# Editing a minibinder against beta-microseminoprotein

An exposed β-strand poses two chemical problems: a partner must satisfy its backbone hydrogen bonds while accommodating the greasy and charged side chains alongside. That was the situation on beta-microseminoprotein from Archelosauria, the target of this 63-residue minibinder. All structures and binding changes described here were computed, not measured.

Target sequence: MGPVSHSKSLKCFENLKITMGCVENRKLYHFGVVWKTKDCFRCECQPRAMICCSLVFRPTKYDRENCIAMFHKKSCSMRVVWKSDPQEPCNVFAGVG

Starting binder: MSERVLELLREVLRAIAKSGRVRPNTAQEWIVKDFEENEKITFTIFFDEEGRVEEVEASVEKQ

This is the structural model for those sequences.
Amino acid sequence: MGPVSHSKSLKCFENLKITMGCVENRKLYHFGVVWKTKDCFRCECQPRAMICCSLVFRPTKYDRENCIAMFHKKSCSMRVVWKSDPQEPCNVFAGVG
Amino acid sequence: MSERVLELLREVLRAIAKSGRVRPNTAQEWIVKDFEENEKITFTIFFDEEGRVEEVEASVEKQ
Repeated sequence: MGPVSHSKSLKCFENLKITMGCVENRKLYHFGVVWKTKDCFRCECQPRAMICCSLVFRPTKYDRENCIAMFHKKSCSMRVVWKSDPQEPCNVFAGVG
Repeated sequence: MSERVLELLREVLRAIAKSGRVRPNTAQEWIVKDFEENEKITFTIFFDEEGRVEEVEASVEKQ
């Protein structure tokens, strides 16, 4: 059997841990669990893979001369606003998110 | 695109359809950590004006 004393219990523990879920940032997430990361991703643990998508819609095409993109980490959102009047939104023509 | 990457893409597409989170004329970034190959795959999925998948780009990074 295994070279380690109590190999049955050690092998069962290792197999159970390996087959129980995903390990990310030293945390164990069981299969099927969905969570939000510090980097604003929504992740799902599956047996083959961990699958994540961004929660942040990132504007990619807007008037960069007169507008600025502002990131709000707590809400995982970005707003594009006028530099001269940050309370007013700018038009966004394309994005990723 | 390899067979394994295509399988993972299918899972991402199912997740997109299930979520209902599609905006016309935008893209989505999906990150997949493939435990079997120990790789990180980033899919960028482009949607057309009708919300249909127009293009998929994949970037593979060994972990």

The starting design laid its first strand against target M50, C52 and S54, with further backbone bonds to target G95 and G97. Its first helix and the loop after that strand approached target R48. Each variant was made from the best design so far, called the parent sequence. Residues belong to the binder unless marked as the target's.

## 1. R52->N

R52 sat in a loop with no persistent target contact. The predicted binding outcome for R52->N, against the parent sequence, was a wash. Asparagine made no lasting contact either, so the lost charge was probably too remote to matter. The edit was dropped.

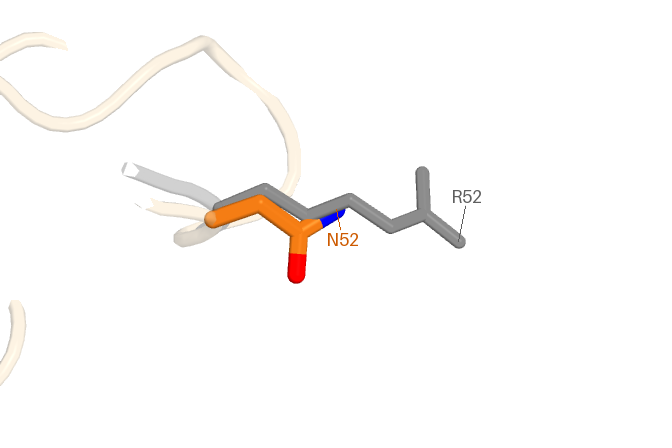
R52->N, with no target residue near enough to draw; close-ups show the old side chain in gray, the new in orange and target residues in blue. Here and below, any dashes link polar atoms that lie close in one sampled model; the discussion ignores those that don't recur across predictions.

## 2. R4->K

R4, in the first helix, held its positive charge close to target R48. With R4->K, the modelled association improved, and this became the parent sequence. Lysine only grazed R48, which may have eased repulsion without changing the charge.

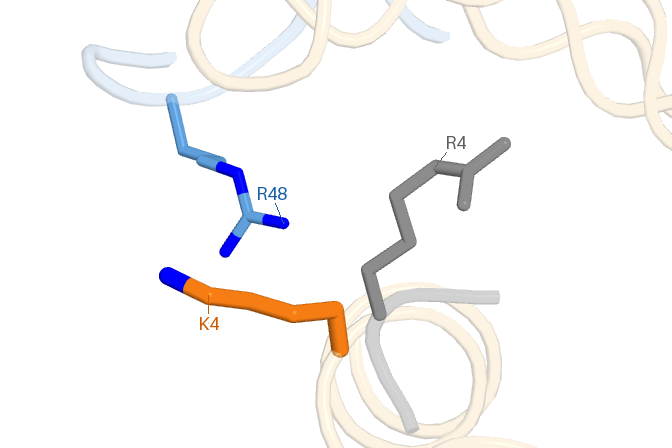
R4->K beside target R48.

## 3. K4->E

K4 had only that glancing contact with target R48. Under K4->E, the interaction was predicted to be unaffected. Glutamate also just brushed R48, while A27 picked up packing against target V96. With no salt bridge formed, reversing the charge apparently offered little, and lysine stayed.

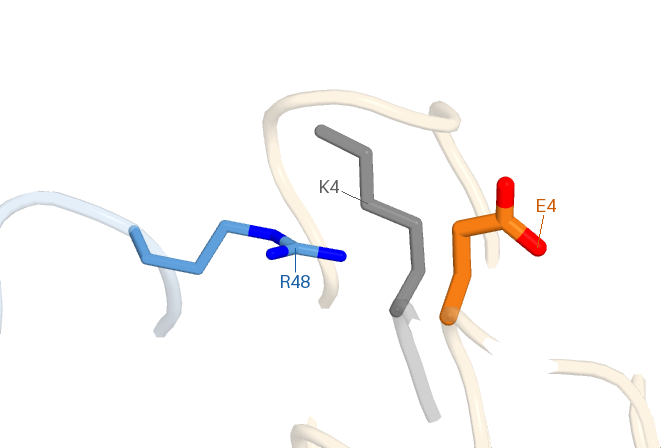
K4->E beside target R48.

## 4. A15->R

A15, further along the helix, had no regular contact with the target. The prediction was that A15->R strengthened binding greatly, and the edit was kept.

Arginine formed a salt bridge with target E44 and packed against target I51. Along the strand, A27 gained packing on target V96 and E29 a backbone bond to target S54. Arginine probably suited this spot because its long aliphatic stem could cover a hydrophobic residue while its tip reached an acid.

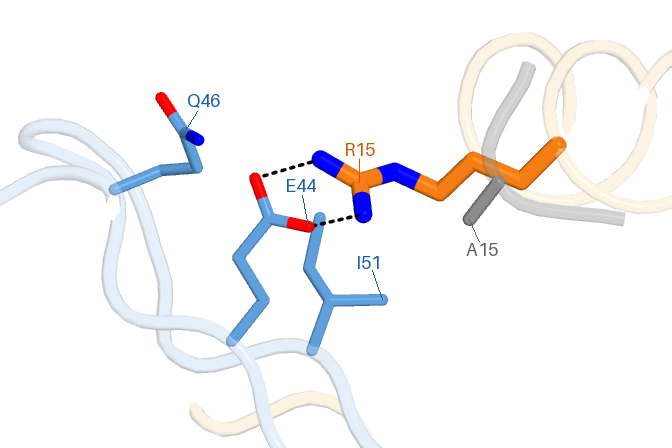
A15->R with target E44, Q46 and I51.

## 5. E7->P/E29->I

Helical E7 formed a salt bridge with target R48, and E29 bonded through its backbone to target S54. E7->P/E29->I came out binding-neutral in the model and was set aside.

Proline lost the bridge, whereas isoleucine kept the S54 bond, added one to target G97 and packed on target V96. A loss and a gain may have cancelled, but neither edit was tested alone.

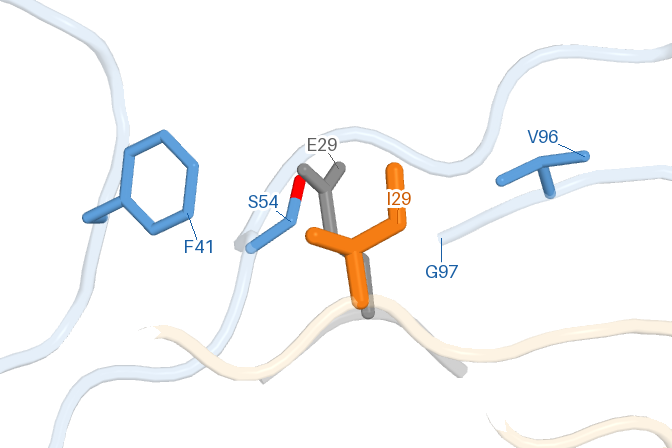
E29->I with target F41, S54, V96 and G97.

## 6. E37->S/E55->K

Neither E37, in a loop, nor E55, in the third strand, engaged the target consistently. The predicted binding of E37->S/E55->K paralleled that of the parent sequence. The replacements were equally uninvolved, suggesting that added positive charge away from the interface did little. Neither was kept.

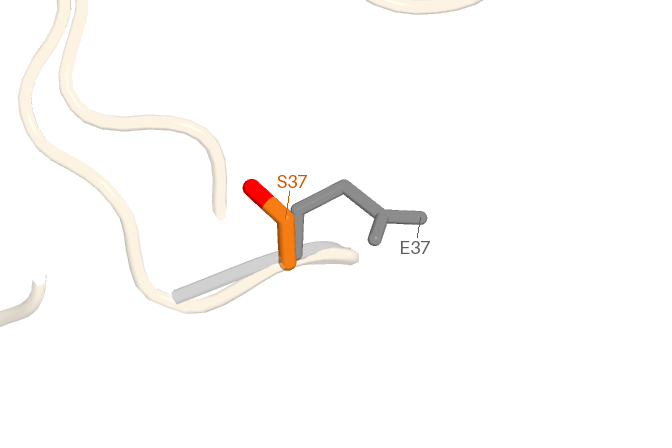
E37->S, with no target residue within drawing range.

## 7. L8->A/D34->N

L8 packed against target R48 from the helix, and D34 formed a salt bridge to it from the strand. The computed outcome for L8->A/D34->N was a loss, and the pair was discarded.

Alanine fell out of contact, asparagine merely brushed target R48 and A49, and E36 stopped packing on R48. A new bridge from E29 to target R58 evidently did not compensate. This variant alone could not apportion the damage between the edits.

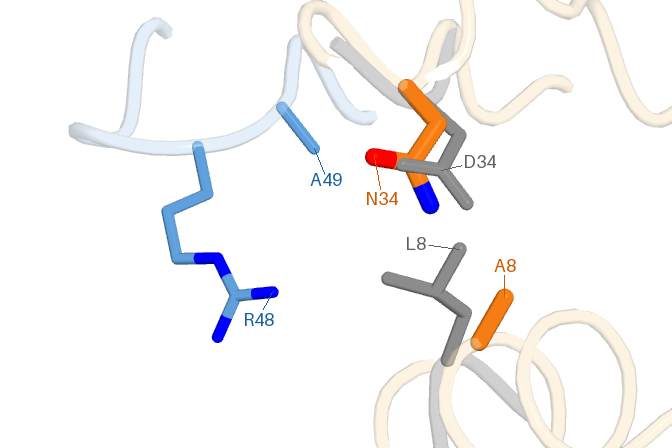
L8->A/D34->N with target R48 and A49.

## 8. K4->R/N25->G

K4 grazed target R48, and strand residue N25 grazed target A94. With K4->R/N25->G, the modelled association held, and the parent sequence stood.

Arginine hydrogen-bonded to the backbone of target R48 but brought like charges together again, while glycine had no stable contact. L8 packing and the D34 bridge both disappeared. The new bond may have offset those losses; in any case, lysine's earlier advantage was not evident in this combination.

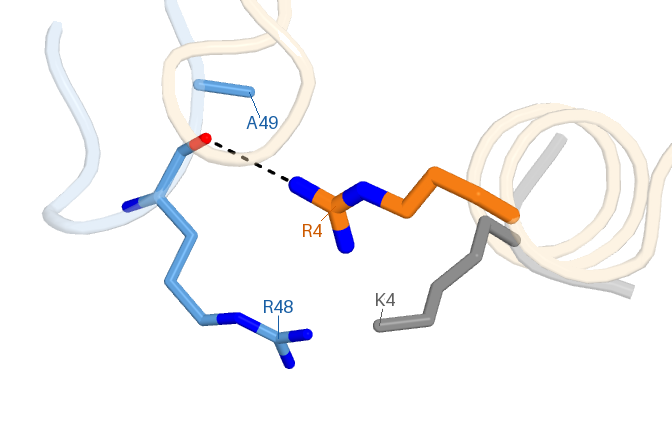
K4->R with target R48 and A49.

## 9. D34->N

This time the edit at D34, the salt-bridge partner of target R48, came alone. Under D34->N, the interaction was predicted to be disfavoured, so aspartate stayed.

Asparagine only skimmed target R48 and A49. The E7 bridge and L8 packing were also lost, although E29 again paired with target R58. Since the two side chains are similar in size, the charge probably helped organise the group around R48. This edit could have accounted for the loss in variant 7.

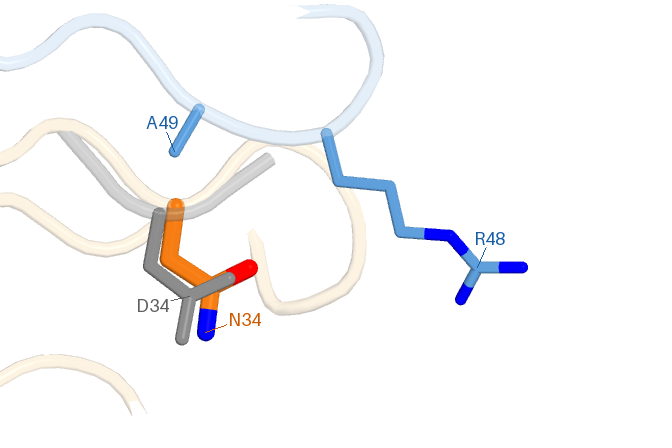
D34->N with target R48 and A49.

## 10. K33->L

K33 formed a salt bridge with target E24 and met target M50 through both packing and a backbone bond. By prediction, K33->L left binding essentially unchanged, and it was not adopted. Leucine gave up the bridge but preserved both M50 contacts, which suggested that these mattered more than the charge.

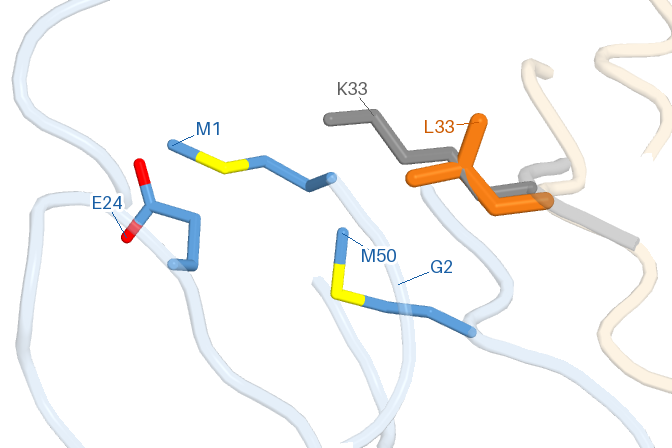
K33->L with target M1, G2, E24 and M50.

## 11. R23->W

Loop residue R23 lay against target F57. R23->W looked binding-neutral in the calculation and was left behind. Tryptophan found no lasting contact despite the nearby aromatic ring, so the original packing probably contributed little.

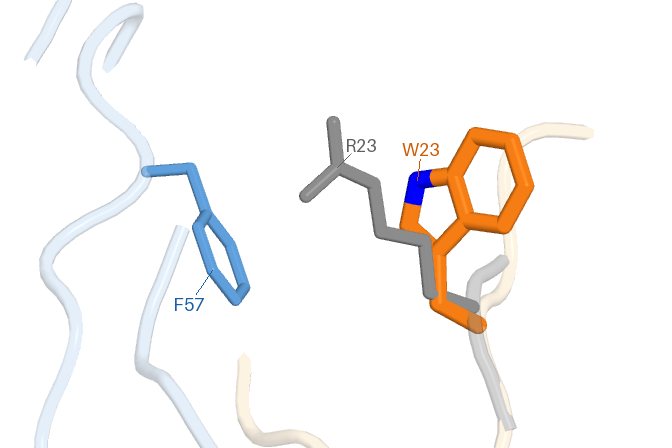
R23->W near target F57.

## 12. L8->E

L8 provided a nonpolar surface against target R48. In predicted binding, L8->E underperformed the parent sequence by a wide margin and was rejected.

Glutamate did form a salt bridge with R48, but D34 and E36 lost theirs, and E36 lost its packing. Contacts gained between E29 and target R58, and between F35 and target P47, did not rescue it. Another acid in this already acidic cluster probably disrupted an arrangement that leucine supported.

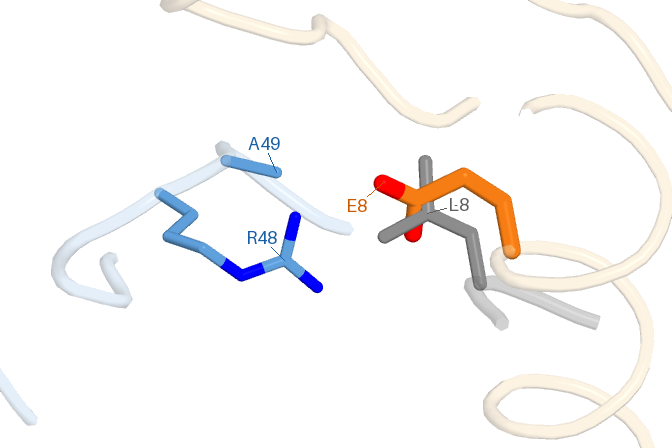
L8->E with target R48 and A49.

## 13. E36->Q

Loop residue E36 both packed on target R48 and formed a salt bridge with it. The computed outcome for E36->Q was a wash, and glutamate was retained. Glutamine kept the packing and hydrogen-bonded to R48, so a neutral polar group seemed sufficient here, unlike at position 34.

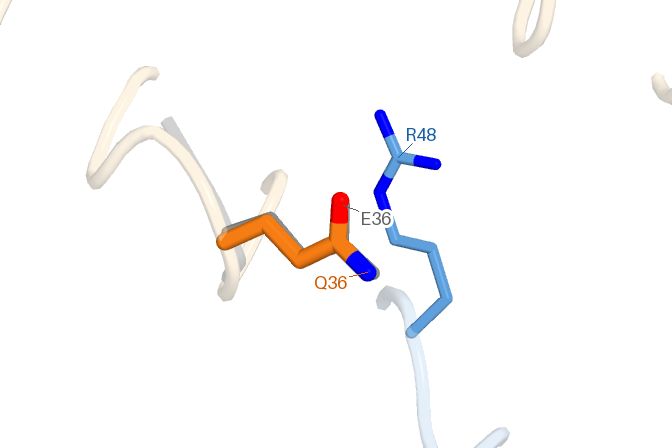
E36->Q beside target R48.

## 14. L8->E/R15->K

L8 rested on target R48, while R15 spanned target E44 and I51. With L8->E/R15->K, the modelled association deteriorated sharply, and both edits were dropped.

Lysine reproduced arginine's contacts. Glutamate had no settled partner, and the E7 and D34 bridges to target R48 vanished along with E36 packing. Given variant 12, L8->E was the likelier cause, though lysine was never assessed alone.

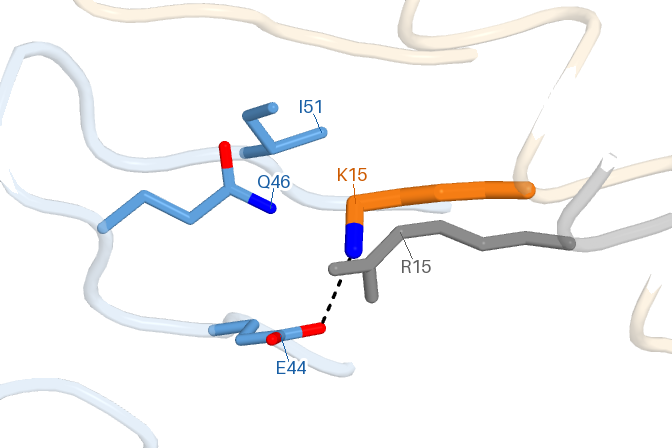
R15->K with target E44, Q46 and I51.

## 15. T26->S/E29->K

In the first strand, T26 packed on target F57 and E29 made its backbone bond to target S54. Under T26->S/E29->K, the interaction was predicted to be favoured, and this became the parent sequence.

Serine kept the F57 contact and added a hydrogen bond to the backbone of target G95. Lysine kept the S54 bond, gained a backbone bond to target G97 and packed against target F41. Together they seemed to fasten this end of the strand more closely, but their separate contributions were unresolved.

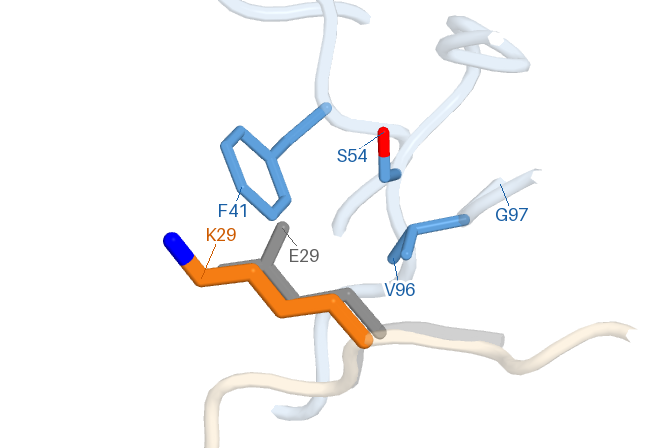
E29->K with target F41, S54, V96 and G97.

## 16. V32->H

V32 packed against target I51 in the middle of the paired strand. The prediction was that V32->H weakened binding severely, so valine stayed. The complex could not be placed reliably, leaving no new contacts to interpret. Plausibly, a larger, polar ring fitted poorly where a compact, strand-favouring side chain had met isoleucine.

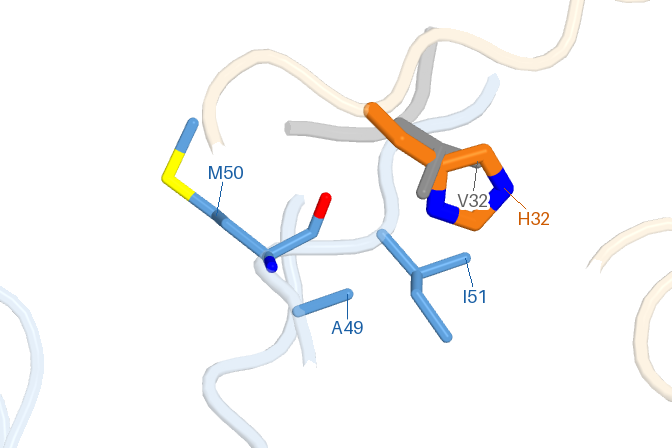
V32->H, overlaid on the earlier design's pose, with target A49, M50 and I51.

## 17. R23->Y/K33->I

R23 contacted target F57, and K33 engaged target E24 and M50. R23->Y/K33->I hurt predicted binding badly and was discarded.

No trustworthy binding mode emerged, so contacts could not explain the result. Tryptophan at 23 and leucine at 33 had each been tolerated in the previous parent sequence. Isoleucine's branching close to the backbone might have been responsible, but tyrosine could not be excluded.

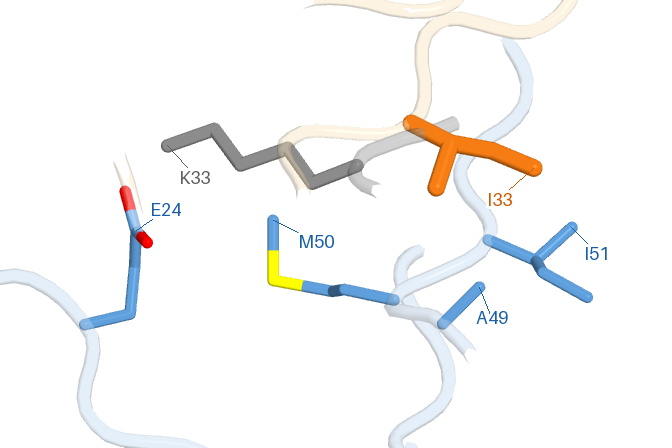
K33->I, overlaid on the earlier design's pose, with target E24, A49, M50 and I51.

## 18. E11->M/A27->N

Helical E11 lightly touched target I51. A27 packed on target V96 and made backbone bonds to target G95 and G97. The modelled binding of E11->M/A27->N underperformed the parent sequence, and neither edit was kept.

Methionine packed on target Q46 and I51, and R15 added packing on target E44. Asparagine retained the V96 and G97 contacts but lost the G95 bond. S26 also released target F57 and G95, and K29 left target F41. I suspect asparagine crowded this stretch, although the edits were not separated.

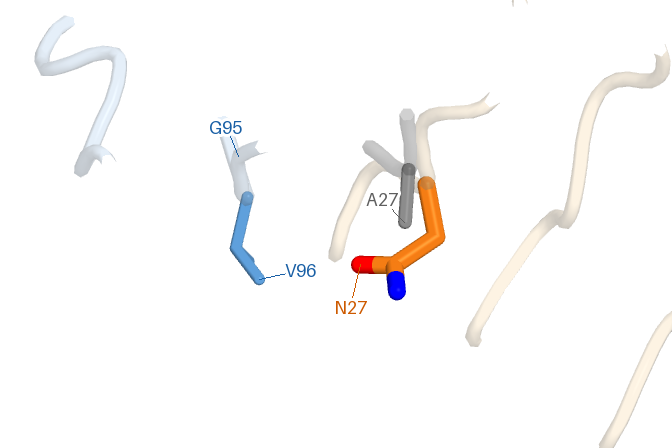
A27->N with target G95 and V96.

## 19. K33->F

K33 bridged to target E24 and held target M50 by side chain and backbone. The predicted outcome for K33->F was a large loss, and lysine remained.

Phenylalanine still packed on M50, but the bridge and backbone bond were gone and the binder shifted position. L8 lost target R48, and S26 lost target F57 and G95. Because leucine had managed without the bridge, the ring's bulk and shape seemed likelier causes than the missing charge.

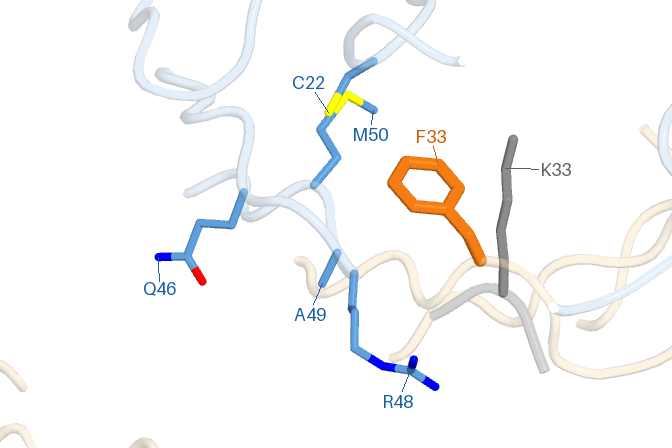
K33->F, with the old binder overlaid on the new pose, near target C22, Q46, R48, A49 and M50.

## What the target wants from a binder

The best design was variant 15, carrying R4->K/A15->R/T26->S/E29->K. Its interface was modelled with confidence, and its predicted binding was far better than the starting design's.

Final binder: MSEKVLELLREVLRRIAKSGRVRPNSAQKWIVKDFEENEKITFTIFFDEEGRVEEVEASVEKQ

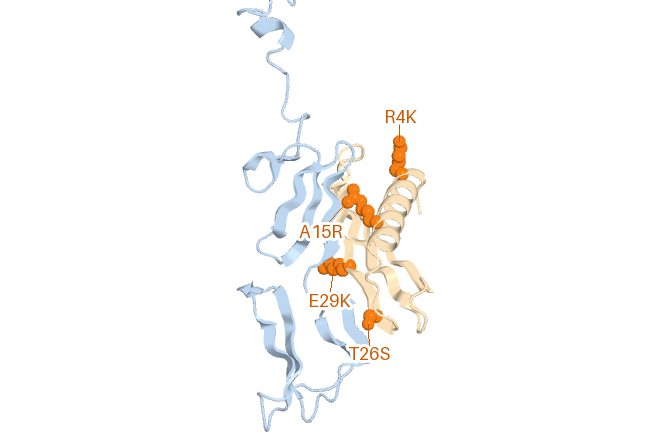
The final complex, with the target pale blue, the binder pale orange and side chains differing from the start as orange spheres.

The predictions favoured an intact paired strand, with A27, K29, I31, K33 and F35 supplying backbone bonds. Its hydrophobic contacts came from W30 and V32 on target I51, I31 on target F41, and F35 around target M50; of these, only V32 was tested. Position 32 appeared to need a compact nonpolar side chain, and position 33 accepted lysine or leucine. Serine at 26 and lysine at 29 were favoured as a pair, and alanine remained the safer choice at 27.

From the helix, the predictions favoured a long, basic residue at 15, reaching target E44 across I51. Around target R48 they favoured leucine at 8 and aspartate at 34, with glutamate or glutamine at 36 and lysine or glutamate at 4. They argued against an acid at 8, asparagine at 34, histidine at 32 and phenylalanine at 33, since even a new salt bridge or retained packing could come at the expense of the surrounding contacts.